Reading a nanobody interface on a bacterial nucleotidyl transferase domain

The target is a bacterial polymerase nucleotidyl transferase domain-containing protein, or possibly one domain of it.

Target sequence: MDRARTLKLLREHMPTLTDEYGVRSLALFGSMSRDEARDDSDIDILVSFDGPATSARYFGAQFYLEDLLGHAVDLVTDKALRPELKVYVEREALSV

Starting nanobody (VHH) sequence: QVQLVESGGALVQPGGSLRLSCAASGFTFNLYSGRWYRQAPGKEREWVAAIAVITGRPTYEDSVKGRFTISRDDARNTVYLQMNSLKPEDTAVYYCAAQVPEEDDDGEVTGIYFHWGQGTQVTVSS

Co-folded model of the target and the binder:
Amino acid sequence: MDRARTLKLLREHMPTLTDEYGVRSLALFGSMSRDEARDDSDIDILVSFDGPATSARYFGAQFYLEDLLGHAVDLVTDKALRPELKVYVEREALSV
Amino acid sequence: QVQLVESGGALVQPGGSLRLSCAASGFTFNLYSGRWYRQAPGKEREWVAAIAVITGRPTYEDSVKGRFTISRDDARNTVYLQMNSLKPEDTAVYYCAAQVPEEDDDGEVTGIYFHWGQGTQVTVSS
């Protein structure tokens, strides 16, 4: 699994994520965004929703992404992102 | 008090099957996602399978797809992992977990934490 393939899959599936879970945007960060992921690495994804990030939306999107990618997904919202990490994440994030 | 109790771990030969169980008390699996993880000696804990709260849809890590099946029995408040075609590389302590959302006053998810069981040993050896 590499960065280019992961981005391609995510982009192809954005319509479903939008329609079923209200996802407005996704971005890769962490080791996958740097193309340094190990085979057993979690995939770090920053998400925004077009409304409240309810449990149904959050877990629906997470499970969909885990099924799509075959790896654990660490799904992070703006509210969950600690302030001291925001600059780091924004600097390296790759928009889907 | 939230508790998760795994059972069913055993020594089996390659190609064998096992069914792991995870009984929950203090919450129900139709509220929180049940998940299985495993940890081999000297390795990091890795995700194996999960079952969605509302739909009951299962998801799997790539290396176990087609061999393992996660399921949920709401009447017994129990999550299962049926493991078929076991290989020596499946040897690990298997942990049950419940994925719990942290929500703010507006009901939005702001974080995730897990309740963990104590684990059950699965050993696949000839």

The site on the target is largely helical. It presents aromatic Y58, F59 and F63, polar Q62, acidic E66 and D67, and basic K79, along with a loop containing P52 and A53.

All structures and outcomes described here are computed by a model, and none has been measured. Each round edits the template, meaning the best design so far. Numbering runs sequentially along each chain and follows no antibody scheme. From here on, residues belong to the binder unless marked as the target's.

Round 1. What do I51V and T110Y do, given that I51 in CDR2 grazes target F63 and T110 in CDR3 rests against target K79?

Result: The pair is computed to be neutral, and the template stays. Both new residues keep the old contacts, although E108 loses its salt bridge to target K79. Position 110 appears to have room for a ring.

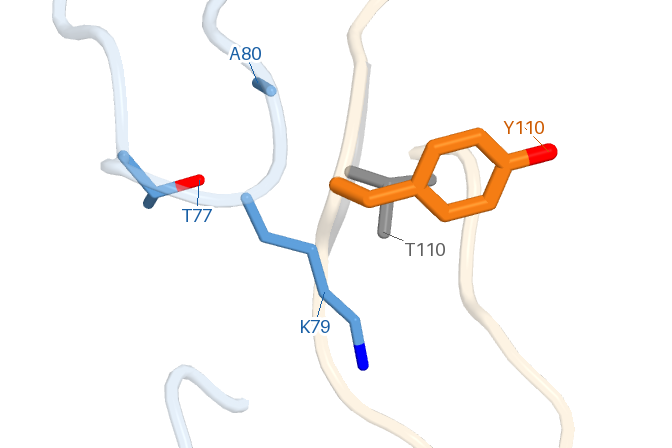
T110Y near target T77, K79 and A80, with the old side chain gray, the new one orange and target residues blue. The close-ups each come from a single predicted structure, whose polar contacts are dashed; only those that persist from model to model count as bonds in the text.

Round 2. L31 in CDR1 has no steady contact, while P101 in CDR3 lies against target F59. How do L31N and P101A fare?

Result: They are computed to be strongly favorable and enter the template. A101 keeps the contact with target F59, which S33 now meets and N31 brushes. R57 gains a hydrogen bond to target Y21, while I112 leaves target F59. Replacing an unengaged greasy side chain with a polar one may help, but neither edit is tested alone.

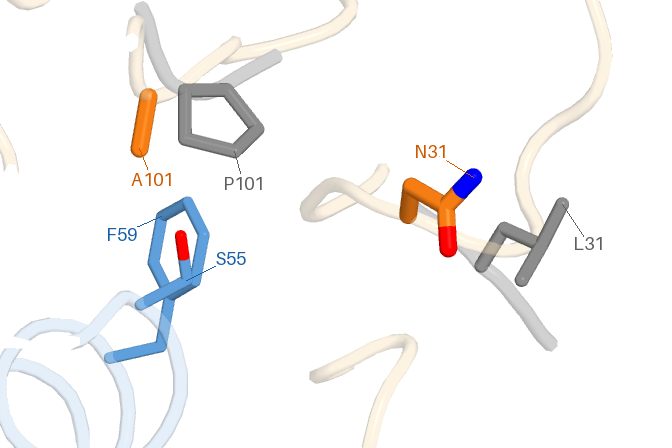
P101A and L31N with target S55 and F59.

Round 3. R35 in CDR1 forms a salt bridge with target E66, and E103 in CDR3 hydrogen-bonds to target S55. What follows from R35K and E103P?

Result: The change is computed to be strongly unfavorable and is dropped. Both interactions fade to glancing contacts. Lysine keeps the charge but may lack arginine's reach, and proline has no polar side chain to offer the serine.

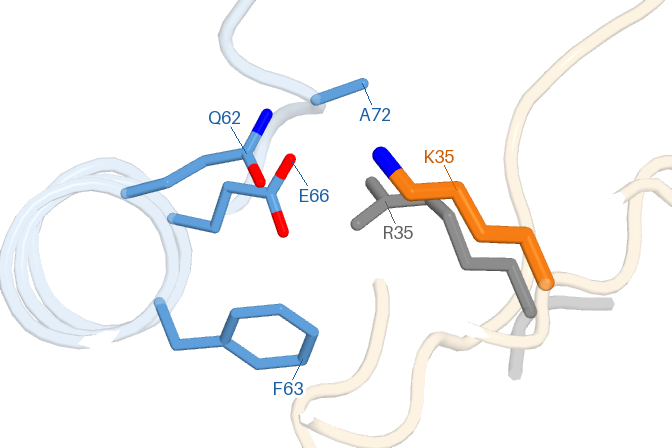
R35K with target Q62, F63, E66 and A72.

Round 4. What about S33A and G111D, where S33 in CDR1 sits against target F59 and F63, and G111 in CDR3 only skims target A80?

Result: The computed effect is neutral, so neither is kept. A33 meets the same rings, and D111 stays peripheral. R35 gains a hydrogen bond to target Q62 while R57 loses its bond to target Y21, so gains and losses may cancel.

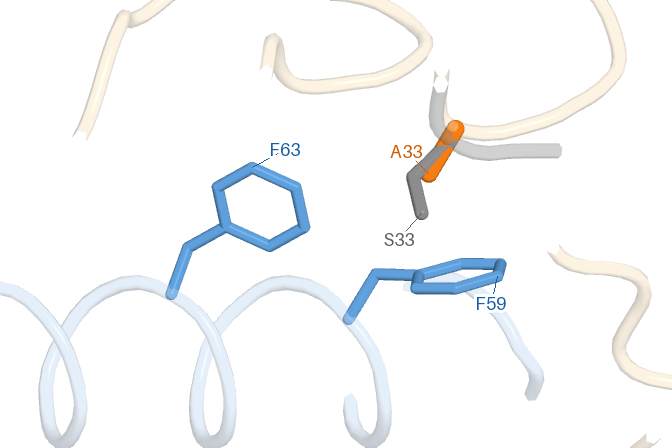
S33A with target F59 and F63.

Round 5. Suppose S33A, at those same rings, comes with I54M, at a CDR2 position with no steady contact. What then?

Result: This pair is computed to be favorable and is carried forward. A33 holds both rings, M54 stays off the target, and R35 bonds to target Q62, now at no cost to R57. Alanine plausibly suits an aromatic surface, but round 4 had it too, and the contacts do not explain what methionine adds.

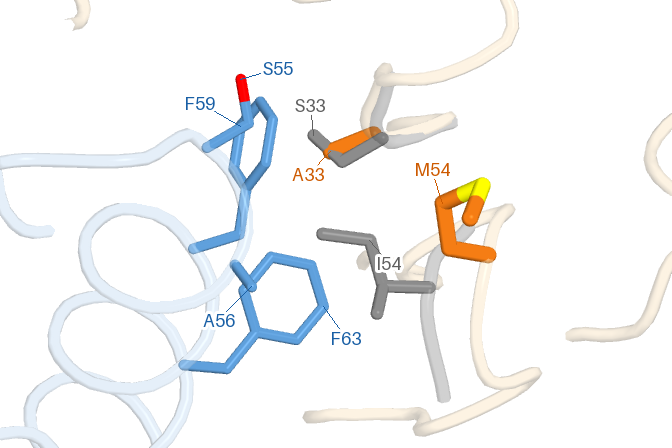
S33A and I54M with target S55, A56, F59 and F63.

Round 6. T59 in CDR2 touches target F63 and hydrogen-bonds to the backbone of target D67. Q99 in CDR3 touches target F59 and hydrogen-bonds to target Q62. What happens when T59S and Q99N remove a carbon from each?

Result: The trimming is computed to be strongly unfavorable, and the template stands. The variant cannot be placed reliably on the target. Threonine's methyl group, glutamine's length or both may be needed.

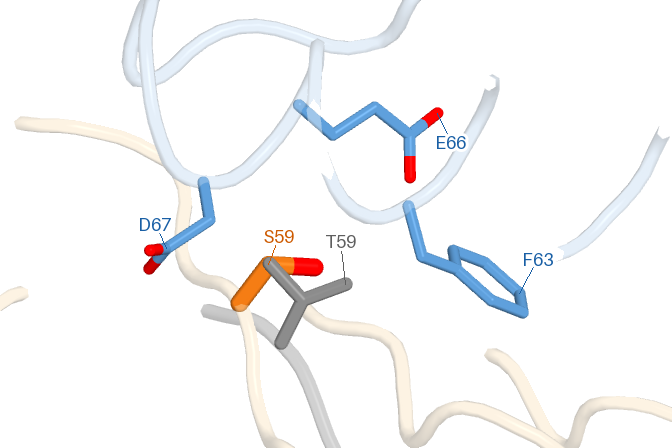
T59S with target F63, E66 and D67.

Round 7. A33 lies against target F59 and F63, and A50 in CDR2 also meets target F63. How does the design respond to A33E and A50I?

Result: Computed to be strongly unfavorable, the pair is set aside. No dependable binding arrangement emerges. A charge against the rings could be costly to bury, and isoleucine could crowd a space that fits alanine.

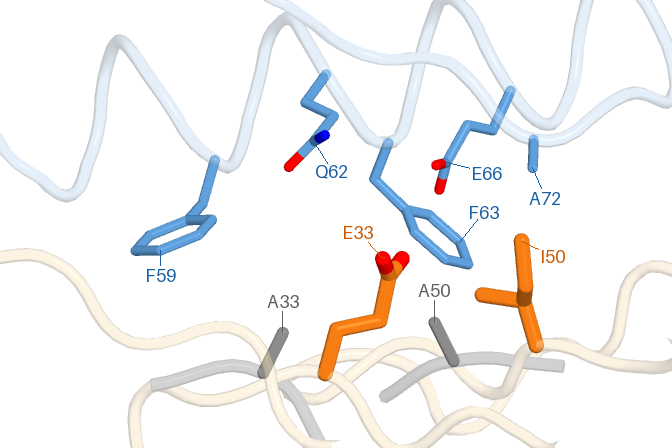
A33E and A50I with target F59, Q62, F63, E66 and A72.

Round 8. What if A33K puts a positive charge by those rings, while R35K replaces the arginine bonded to target Q62 and E66?

Result: The two lysines are computed to be strongly unfavorable and are not kept. The binder's placement is uncertain. With round 7, this suggests that position 33 dislikes long charged side chains, though each came with a second edit.

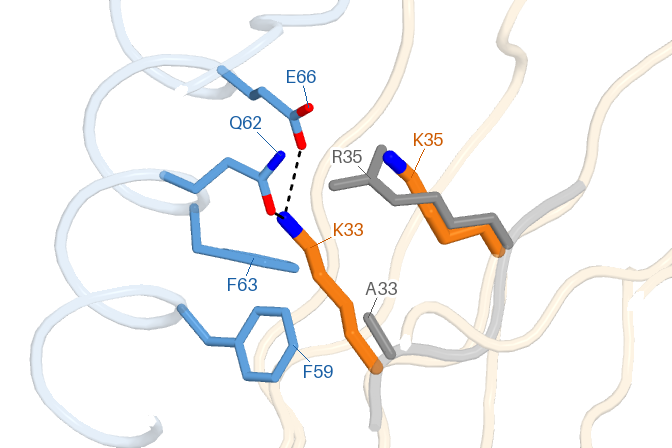
A33K and R35K with target F59, Q62, F63 and E66.

Round 9. R35 bonds to target Q62 and E66, while E108 in CDR3 touches target P52 and forms a salt bridge with target K79. Where do R35I and E108D lead?

Result: The variant is computed to be strongly unfavorable, leaving the template unchanged. D108 keeps the salt bridge and hydrogen-bonds to the backbone of target A53. I35 has no steady contact, and Q99 loses its bond to target Q62, making the missing arginine the likelier cause.

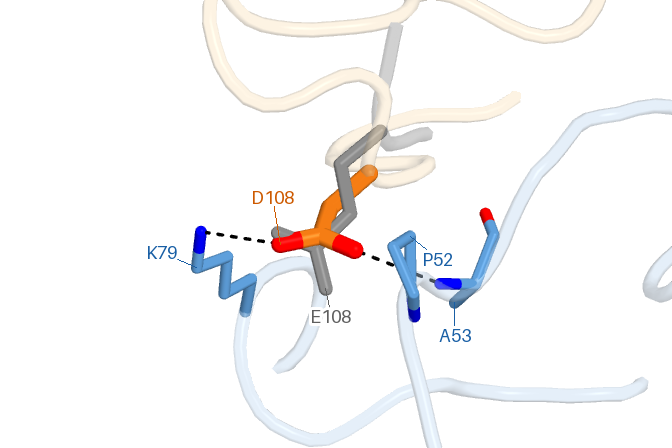
E108D with target P52, A53 and K79.

Round 10. Q99 meets target F59 and Q62, and I112 in CDR3 leans on target Y58. What is the effect of Q99E with I112V?

Result: It is computed to be unfavorable, and both edits are dropped. The new residues keep the same partners, so the contacts offer no clear explanation. A partly buried charge at 99 or less nonpolar surface at 112 could be responsible.

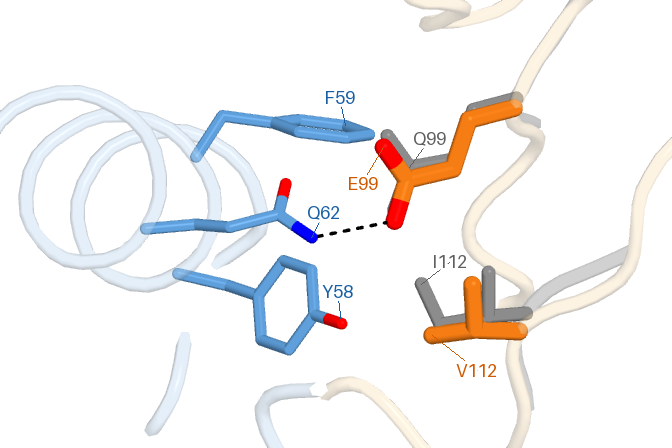
Q99E and I112V with target Y58, F59 and Q62.

Round 11. Y32 in CDR1 grazes target F59, as I51 does target F63. How do Y32F and I51L compare with the template?

Result: They are computed to be strongly unfavorable and are discarded. Both contacts remain faint, which leaves the drop unexplained. Perhaps the tyrosine hydroxyl or the branching of isoleucine supports the binder's own loops.

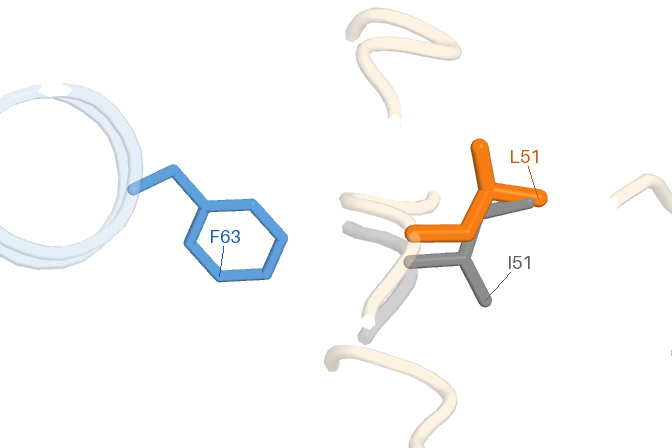
I51L with target F63.

Round 12. T59 contacts target F63 and D67, and G107 in CDR3 skims target A53, T54 and S55. What comes of T59W and G107T?

Result: This combination is computed to be strongly unfavorable, so the template holds. The modelled complex is too uncertain to read. Tryptophan may be too large beside the helix, or threonine may hinder a turn that glycine allows.

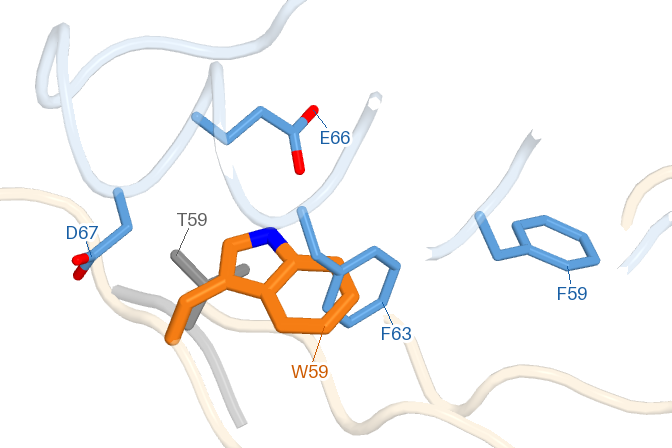
T59W, with the variant laid onto the template's pose, near target F59, F63, E66 and D67.

Round 13. With R35 bonded to target Q62 and E66, and I112 against target Y58, what do R35K and I112Y bring?

Result: The outcome is computed to be strongly unfavorable, and neither is adopted. K35 keeps the salt bridge to target E66 and touches target F63, but lacks the bond to target Q62. Y112 stays on target Y58 and hydrogen-bonds to target D74. Charge alone may not replace arginine's flat, multiply bonding tip, although tyrosine's bulk could also matter.

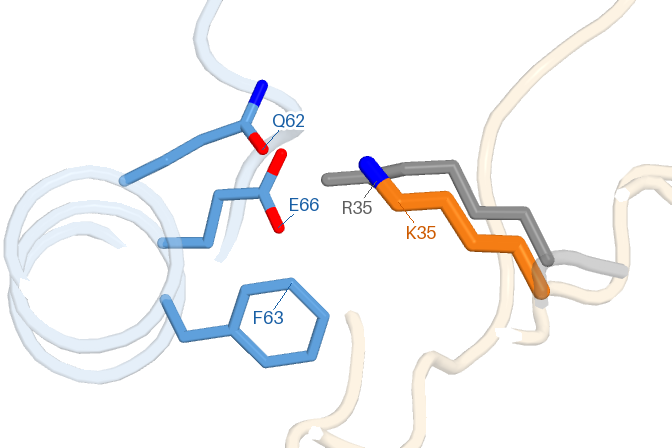
R35K with target Q62, F63 and E66.

Round 14. R35W and A101H put rings in place of the arginine at target Q62 and E66 and the alanine at target F59. How does that turn out?

Result: The edits are computed to be strongly unfavorable and are left behind. The binder sits differently, with W35 brushing target M14 and H101 hydrogen-bonding to target D50. The original interface probably cannot house one or both rings.

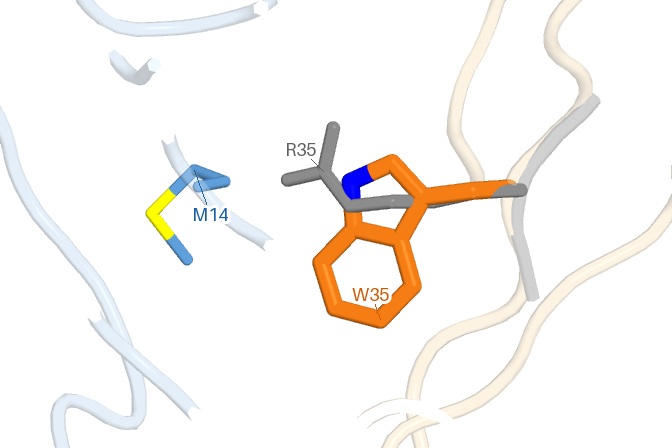
R35W near target M14, with the old binder laid onto the new pose.

Round 15. V53 in CDR2 has no steady contact, and A101 rests on target F59. What happens with V53P and A101P?

Result: The prolines are computed to be favorable and join the template. P53 reaches target F59, and P101 meets target S55 and F59. D106 gains a salt bridge to target K79, while R35 gives up its bond to target Q62. Prolines may help by stiffening loops and lying against the aromatic ring. The return of P101 also hints that L31N drove round 2.

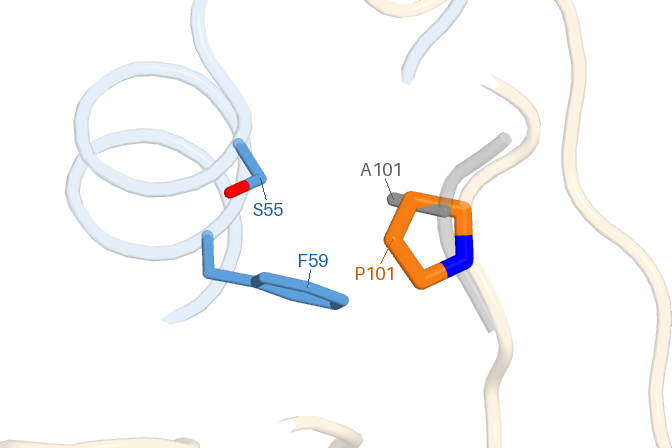
A101P with target S55 and F59.

Round 16. A52 in CDR2 sits against target F63, and T110 against target K79. What do A52S and T110I do?

Result: The pair is computed to be neutral and is not carried forward. Both contacts persist. Serine is probably small enough for position 52, and position 110 again seems permissive.

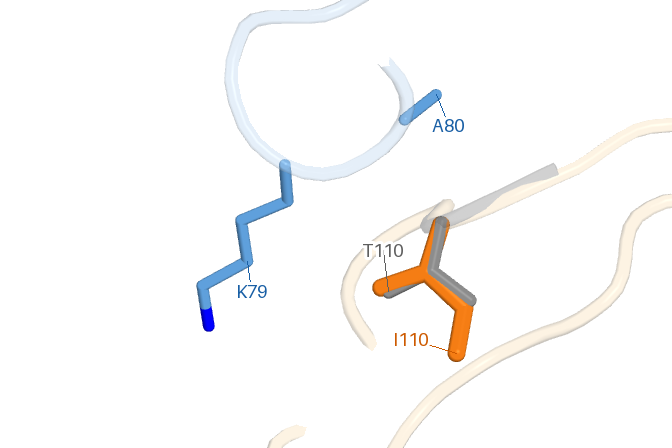
T110I with target K79 and A80.

Round 17. R57 in CDR2 hydrogen-bonds to target Y21, lies on target F63 and Y64, and forms a salt bridge with target D67. E108 touches target P52 and A53 and pairs with target K79. What follows from R57E and E108I?

Result: The change is computed to be unfavorable, and the template remains. E57 only grazes target F63. I108 keeps the loop contacts, but neither it nor D106 forms a salt bridge with target K79. Lost charge pairing at either site is a plausible cause.

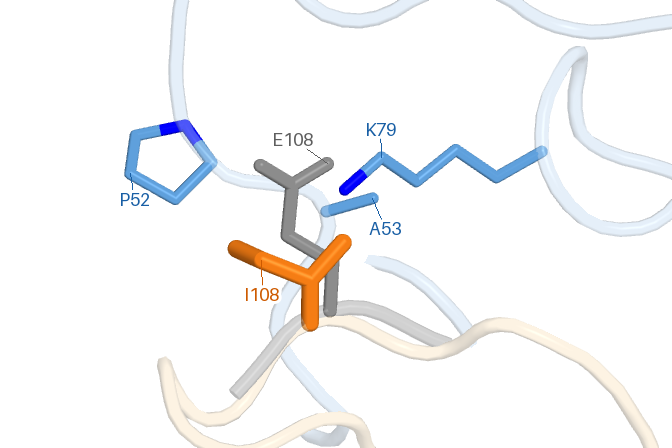
E108I with target P52, A53 and K79.

The best design overall is the template from round 15. It carries L31N, S33A, V53P and I54M, which together are computed to be strongly favorable relative to the start, and its interface is predicted with confidence.

Final sequence: QVQLVESGGALVQPGGSLRLSCAASGFTFNNYAGRWYRQAPGKEREWVAAIAPMTGRPTYEDSVKGRFTISRDDARNTVYLQMNSLKPEDTAVYYCAAQVPEEDDDGEVTGIYFHWGQGTQVTVSS

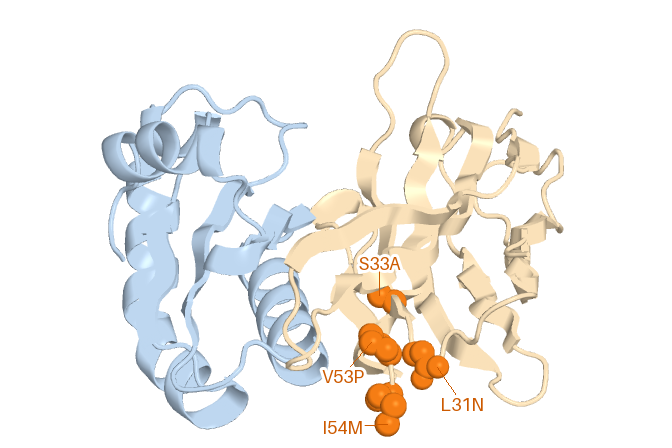
The whole final complex, with the target pale blue, the binder pale orange and side chains that differ from the start as orange spheres.

What does this target want from a binder? Because the edits come in pairs, each positional preference is an inference. The predictions favor compact, mostly nonpolar side chains around target F59 and F63: A33, A50, A52, P53, T59 and P101. Nearby they favor a neutral glutamine at 99 reaching target Q62, and isoleucine at 112 on target Y58.

Around that patch, the predictions favor complementary charges, with R35 facing target E66, R57 facing target D67, and acidic D104, D106 and E108 around target K79. The modelled interface also uses framework W47 against target E66, H71 and A72, and backbone hydrogen bonds from D62 to target G70 and from V109 to target A53, though no round edits these residues.

Position 110 appears to accept varied side chains, and position 52 tolerates serine. The predictions disfavor every variant that replaces R35, even with lysine, as well as those with a charge at 33 or 99, more bulk at 50, a resized side chain at 59 or a reversed charge at 57. They also advise care at Y32 and I51, where a mild-looking pair of edits is costly despite little contact with the target.